How can a binder cover a greasy helical surface that has acidic side chains around its rim? That is the problem posed by this site on FliS, a flagellar secretion chaperone from Ferrimonas. All structures and binding effects here are predicted, not measured.

Target sequence: MRGSLKAYSKMSVDSQKAEASPHKVVQLLLGGSIDKLIQAKLCIETKQISKKGELTGRTVEILTHLKAALDFEKGGEIADNLSALYEYAIRRITEANAENSGEKLDEVIDLLKTVKEGWDAIPAEHHQLKTPA

Starting minibinder, 63 residues: MSKEVRKYYKLAKEKAKQGDPLGILYLILFLIVEYIYPNNPDKKEKLAKKYAKRFEKKLKKRQ

Here is the predicted structure of the unmutated complex.
């Protein structure tokens, strides 16, 4: 009992980080994207242009990763449409960054919040399936 | 599914084919509903109606 309890305690902590479901990873990346865009919008309003560029650039990197992680063979029509949505979002963020447009950031924030709401609604029995992005 | 949900599901498909980001978004949401509730028509209808109403509101704001 003594050695097995210590091994499980350490493994449990590392395993939680290593065993995050693909569904949970997508939730975290979408949430992080939304948070960064909200901060970028505030940076536009407070004229922190360098920080705004950093935040929008990081968001584009996240969305590019989500798009690249899509499984078109298993994801079907959902994966196709997620790819198109991410492509639009990346393009719109790039425009917003170039123009310092809070309105274009708001559009993308709303799109990402809405798709995340749908993603969050997927019940736990589906979280271990390899789903698109 | 009710007539209202089918109407907006078809409209989302049409707009998604045109590259409309709002159509793409709501098509994704309708597809997720079908994926997670294949055998629960009450939950499917409830969630799909929520998305159809929101989609309708977003479309009206464009006017």
């Amino acid at each position: 009992m003594r050695g097995s309890l210590k091994a499980y305690s350490k493994m449990s902590v590392d395993s939680q980080k290593a065993e995050a479901s693909p569904h949970k990873v997508v939730q975290l990346l979408l949430g992080g994207s939304i948070d960064k865009l909200i901060q970028a919008k505030l940076c536009i309003e407070t004229k922190q242009i360098s920080k705004k560029g950093e935040l929008t650039g990081r968001t584009v990197e996240i969305l590019t990763h989500l798009k690249a992680a899509l499984d078109f063979e298993k994801g079907g029509e959902i994966a196709d449409n997620l790819s198109a949505l991410y492509e639009y979002a990346i393009r719109r963020i790039t425009e917003a960054n170039a123009e310092n447009s809070g309105e274009k950031l708001d559009e993308v924030i709303d799109l990402l919040k809405t798709v995340k709401e749908g993603w969050d609604a997927i019940p736990a029995e589906h979280h271990q399936l390899k789903t698109p992005a | 599914m009710s007539k209202e949900v089918r109407k907006y599901y078809k409209l989302a498909k049409e707009k998604a084919k045109q590259g409309d980001p709002l159509g793409i978004l709501y098509l994704i949401l309708f597809l997720i509903v079908e994926y997670i509730y294949p055998n629960n028509p009450d939950k499917k209808e409830k969630l799909a109606k929520k998305y159809a109403k929101r989609f309708e509101k977003k479309l009206k704001k464009r006017q």

The binder's second helix lies along the site, from P21 against target Y88 to I36 against target I122, P123 and H126. Its third helix adds salt bridges, from R54 to target E117 and from K58 to target D110. Each variant is made from, and compared with, the baseline, meaning the best design so far. All substitutions are in the binder.

Y8→F removes a hydroxyl from a first-helix residue that has no lasting contact with the target. With it, the predicted association seems to improve, and the variant becomes the baseline. F8 makes no lasting contact either, so the contacts do not explain the gain.

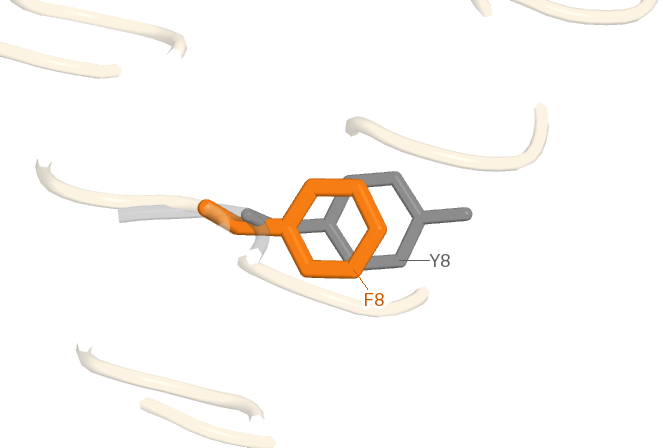
Y8→F, with the old side chain gray and the new one orange; target residues, otherwise blue, are too distant to be drawn. Dashes in these pictures mark polar contacts in a single prediction; the text counts only contacts that most of the models share.

L27→Y puts a phenol on the second helix, where leucine rests against target N81. The substitution is worth a look, because it severely impairs predicted binding. Y27 instead leans on target E77 and hydrogen bonds to it, which suggests that the new bond cannot make up for leucine's fit against N81.

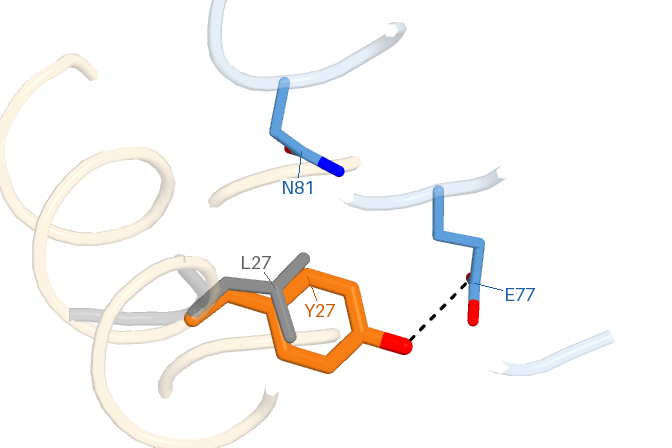
L27→Y beside target E77 and N81.

R54→N shortens and neutralizes the third-helix residue that pairs with target E117. Under this variant, interaction is expected to be strongly disfavoured. N54 holds on to nothing in the target, and binder Y35 loses a contact with target S4. The missing salt bridge is the likeliest cause.

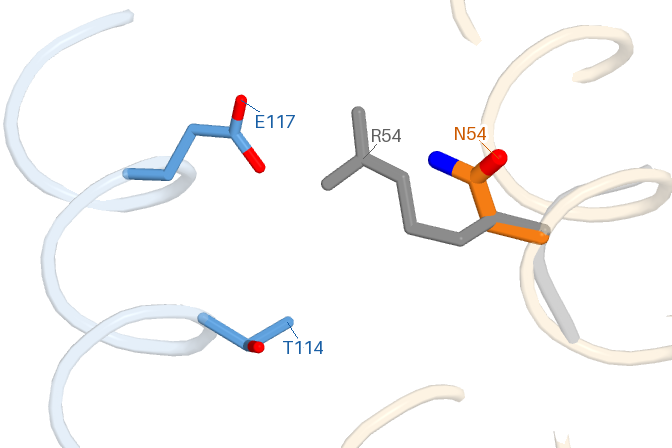
R54→N near target T114 and E117.

L31→K brings a charge to the second helix, where leucine lies against target E77 and I78. In this model, it appears to leave the binder much worse at binding. K31 forms a salt bridge with E77 but gives up I78. Binder L29 and I36 pick up target T114 and A121, while I24, L27 and I28 lose target A84, N81 and L85, respectively. The ion pair probably cannot repay the disturbed packing.

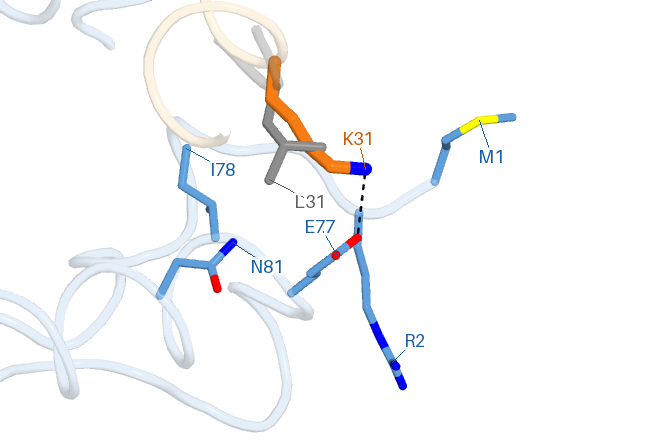
L31→K with target E77, I78 and N81.

P21→M replaces the proline that meets target Y88 near the start of the second helix. Methionine here: likely a far poorer binder than the baseline. No reliable bound arrangement emerges. Proline's compact ring may suit both the helix start and the tyrosine face better than a long, flexible chain.

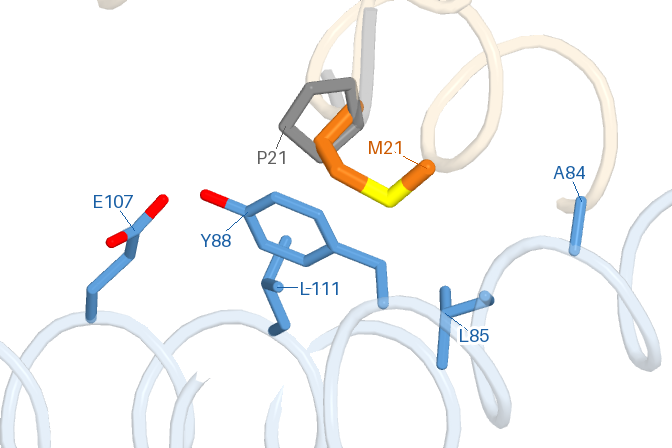
P21→M among target L85, Y88 and L111.

Y35→K removes a second-helix ring that touches target S4, L5 and H126 in this baseline. With lysine, the modelled association seems to deteriorate sharply. The binder cannot be placed with confidence, perhaps because a slender, charged chain cannot cover the surface that the ring does.

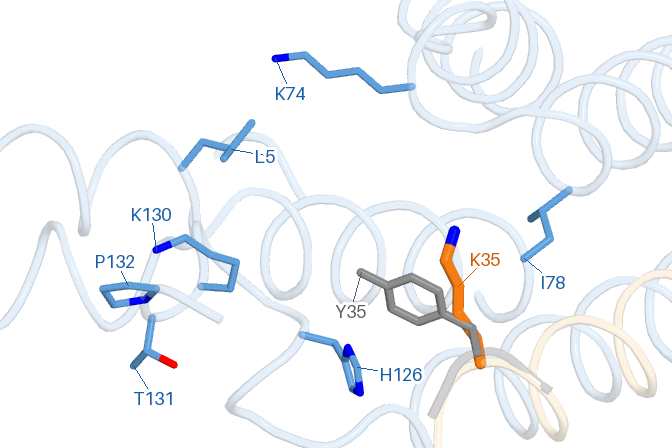
Y35→K with target L5, I78 and H126.

L31→F keeps the side chain facing target E77 and I78 hydrophobic but enlarges it. This deserves a note, because it greatly weakens predicted binding. The docking becomes uncertain, suggesting that shape matters here as well as hydrophobicity.

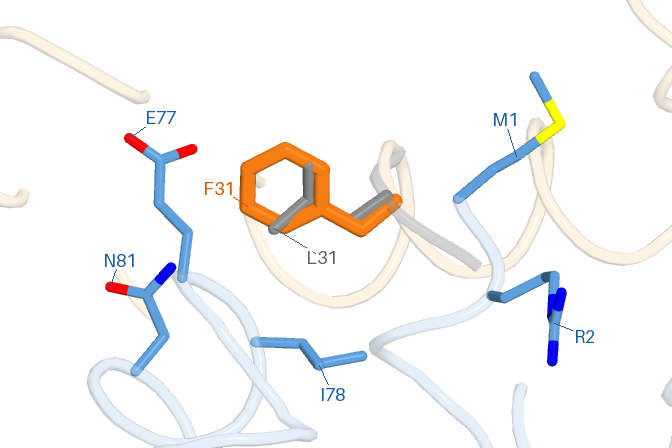
L31→F beside target E77, I78 and N81.

R54→Q trades the arginine paired with target E117 for an amide longer than asparagine. Under this variant, interaction is predicted to be heavily disfavoured. Q54 only grazes target T114 and E117. Both amides lose the salt bridge, so the position probably needs arginine's charge, its reach, or both.

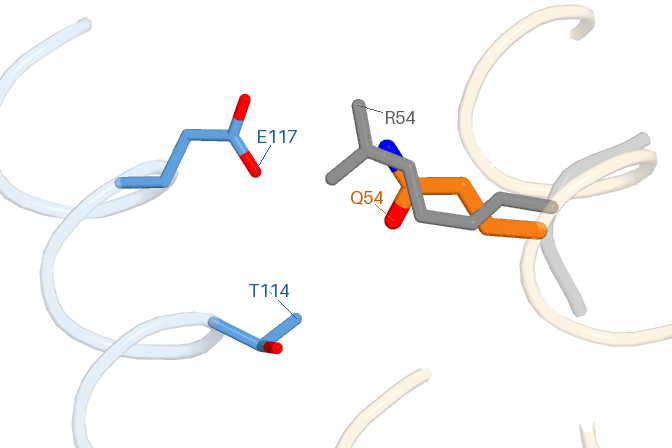
R54→Q near target T114 and E117.

A48→M enlarges a third-helix residue with no persistent target contact. In this model, it appears to leave the binder better at binding, and M48 joins F8 in the baseline. Methionine does not engage the target either. It might improve packing within the binder, but the interface contacts offer no explanation.

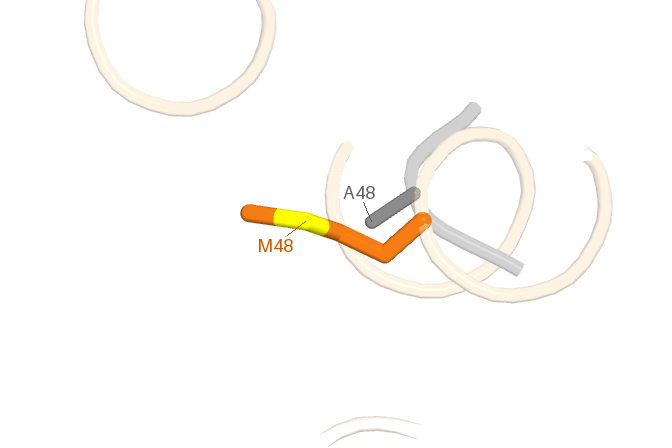
A48→M, with no target residue near enough to be drawn.

Y35→K returns on the baseline carrying M48, where the tyrosine rests only on target H126. Lysine in this binder: again likely a much poorer binder than the baseline. K35 settles against target I78 and P132 instead, and binder L27 loses target N81. A large loss on both backgrounds suggests that the ring against H126 matters.

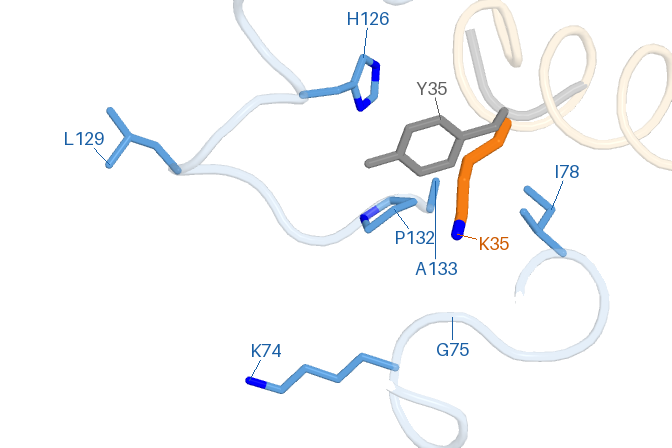
Y35→K with target I78, H126 and P132.

L31→V places a shorter, β-branched residue where leucine meets target E77 and I78. With valine, the computed association seems to deteriorate badly, and no dependable binding geometry is found. Since lysine and phenylalanine also lose, this spot appears to favor leucine's particular length and nonpolar shape.

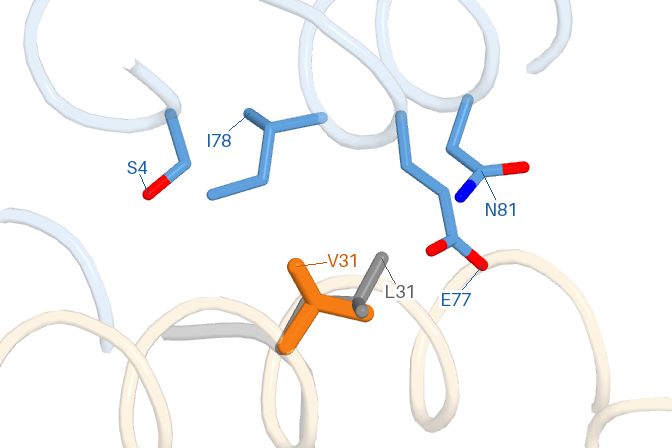
L31→V near target E77, I78 and N81.

K50→E reverses the charge of a third-helix lysine that just brushes target E117. It merits attention, because it impairs predicted binding. E50 keeps no regular contact with the target, and repulsion between the carboxylates may contribute.

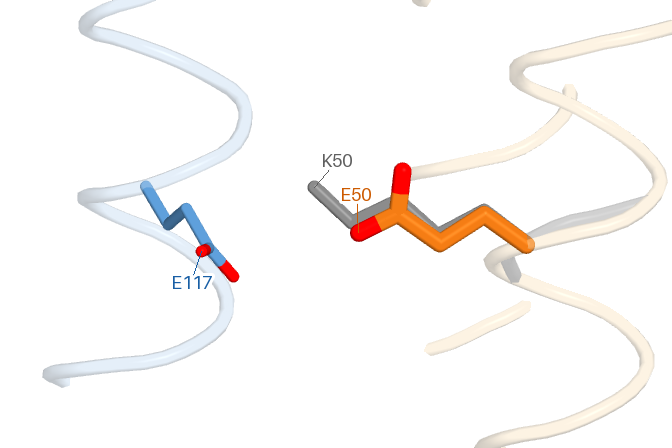
K50→E and target E117.

K50→R keeps the positive charge at that same glancing contact with target E117. Under this variant, interaction is expected to be strongly disfavoured. R50 fails to engage the target, so charge alone appears insufficient. Losing so light a contact does not explain so large a drop.

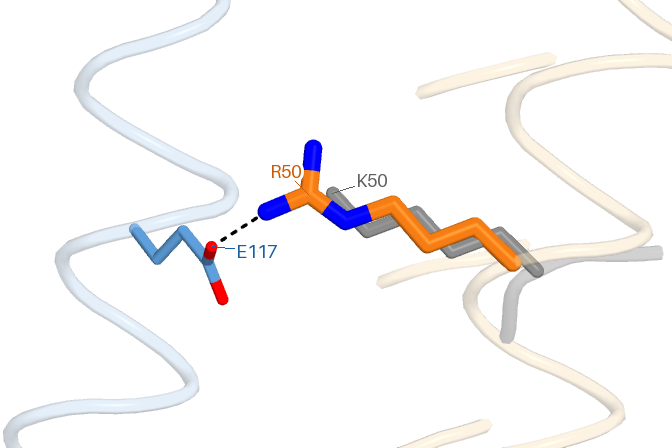
K50→R and target E117.

L25→A trims a second-helix leucine nestled among target L85, L111, T114 and V115. In this model, it appears to leave the binder better at binding, and A25 enters the baseline. Alanine only skims those residues, and binder I24 loses target A84. However, binder P21 now reaches target L111, while Y26 and L29 reach target T114. The smaller side chain plausibly lets the helix settle so that its neighbours take up the packing.

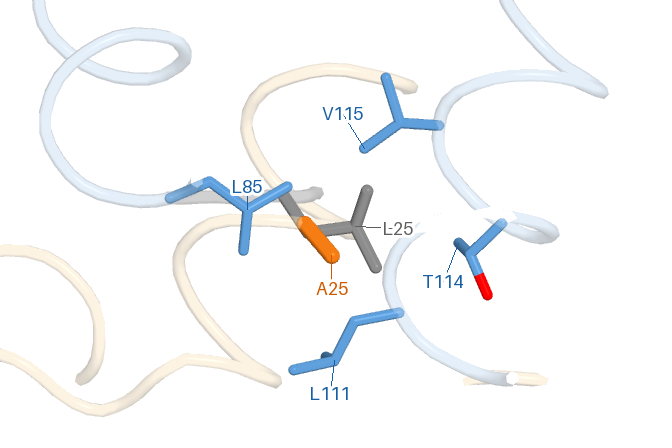
L25→A among target L85, L111, T114 and V115.

A25→Q introduces a longer, polar chain where alanine lightly meets target L85, L111, T114 and V115. Glutamine here: likely a far poorer binder than the baseline. Q25 presses against L111 and T114 and hydrogen bonds to the latter, but binder P21 loses L111. The added bulk may undo part of the settling, while placing an amide in mostly nonpolar surroundings.

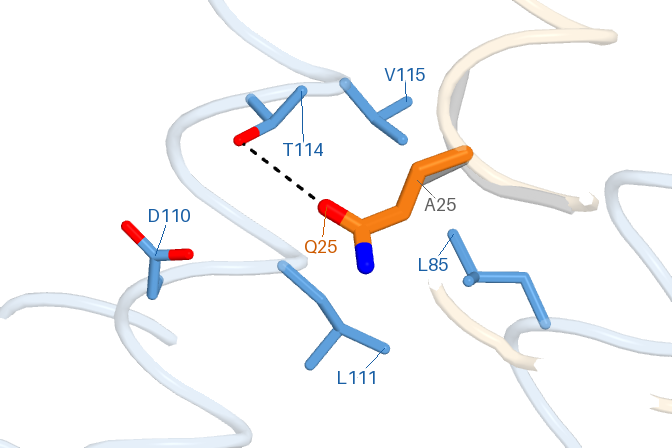
A25→Q among target L85, L111, T114 and V115.

A25→R sets a long, charged chain over the same patch that alanine skims. With arginine, the predicted association seems to deteriorate steeply. No trustworthy placement of the binder results, consistent with a tight, hydrophobic spot that has little room for bulk or charge.

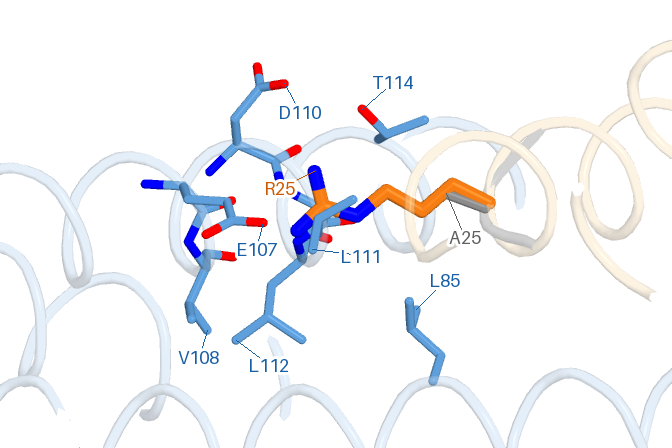
A25→R laid onto the earlier design's pose, with target L85, D110, L111 and T114.

K50→Y replaces a lysine that, in the current baseline, forms a salt bridge with target E117. It is worth a look, because it hardly moves predicted binding; the baseline keeps lysine. Y50 hydrogen bonds to E117, which may stand in for the ion pair. Neither glutamate nor arginine keeps that partner on the earlier baseline.

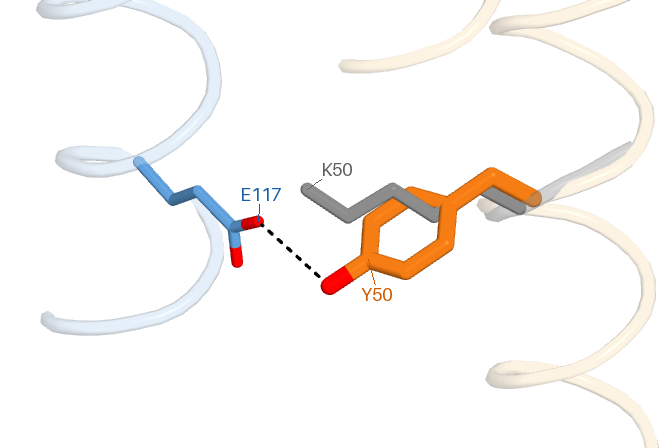
K50→Y and target E117.

I28→R puts a charge in the middle of the second helix, where isoleucine sits against target N81, L82 and L85. Under this variant, interaction is predicted to be strongly disfavoured. The bound arrangement is left unresolved, probably because a bulky guanidinium group is costly to bury against leucines.

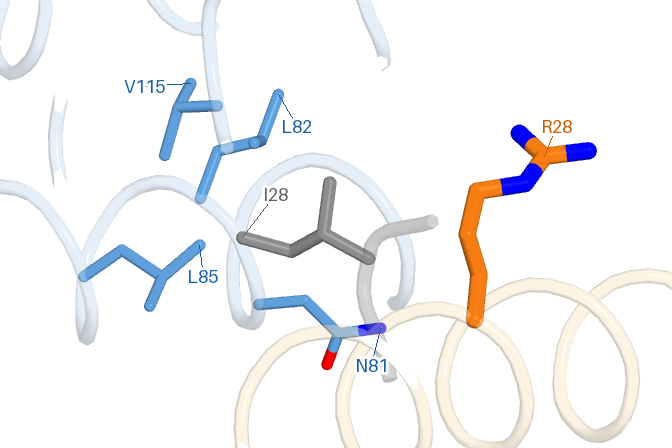
I28→R among target N81, L82, L85 and V115.

The best design overall carries Y8→F + L25→A + A48→M. It is predicted to bind far better than the starting design, and its interface is modelled with confidence.

Final sequence: MSKEVRKFYKLAKEKAKQGDPLGIAYLILFLIVEYIYPNNPDKKEKLMKKYAKRFEKKLKKRQ

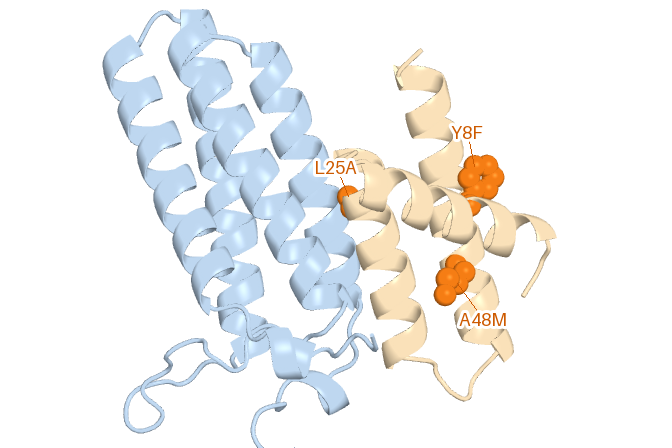
The final complex, with the target pale blue, the binder pale orange and the substituted side chains F8, A25 and M48 as orange spheres.

For this target, the predictions favor a largely nonpolar second helix with closely fitted side chains: compact P21 against target Y88 and L111, aliphatic L27 and I28 around target N81 to L85, leucine at 31 against target E77 and I78, and aromatic Y35 against target H126. Binder I24, Y26, L29, I32 and I36 extend this surface, though no variant tests them. Position 25 does best with a small residue, apparently because its neighbours can then pack.

At the rim, the predictions favor keeping target E117 engaged, through arginine at binder position 54 and lysine or tyrosine at 50. Away from the interface, F8 and M48 each help for reasons the contacts do not reveal. The changes to avoid are charged or bulkier residues on the packing face, shortening L31, removing the charge at 54, and glutamate or arginine at 50. A new hydrogen bond or salt bridge is also predicted to be a poor trade here when it displaces existing packing.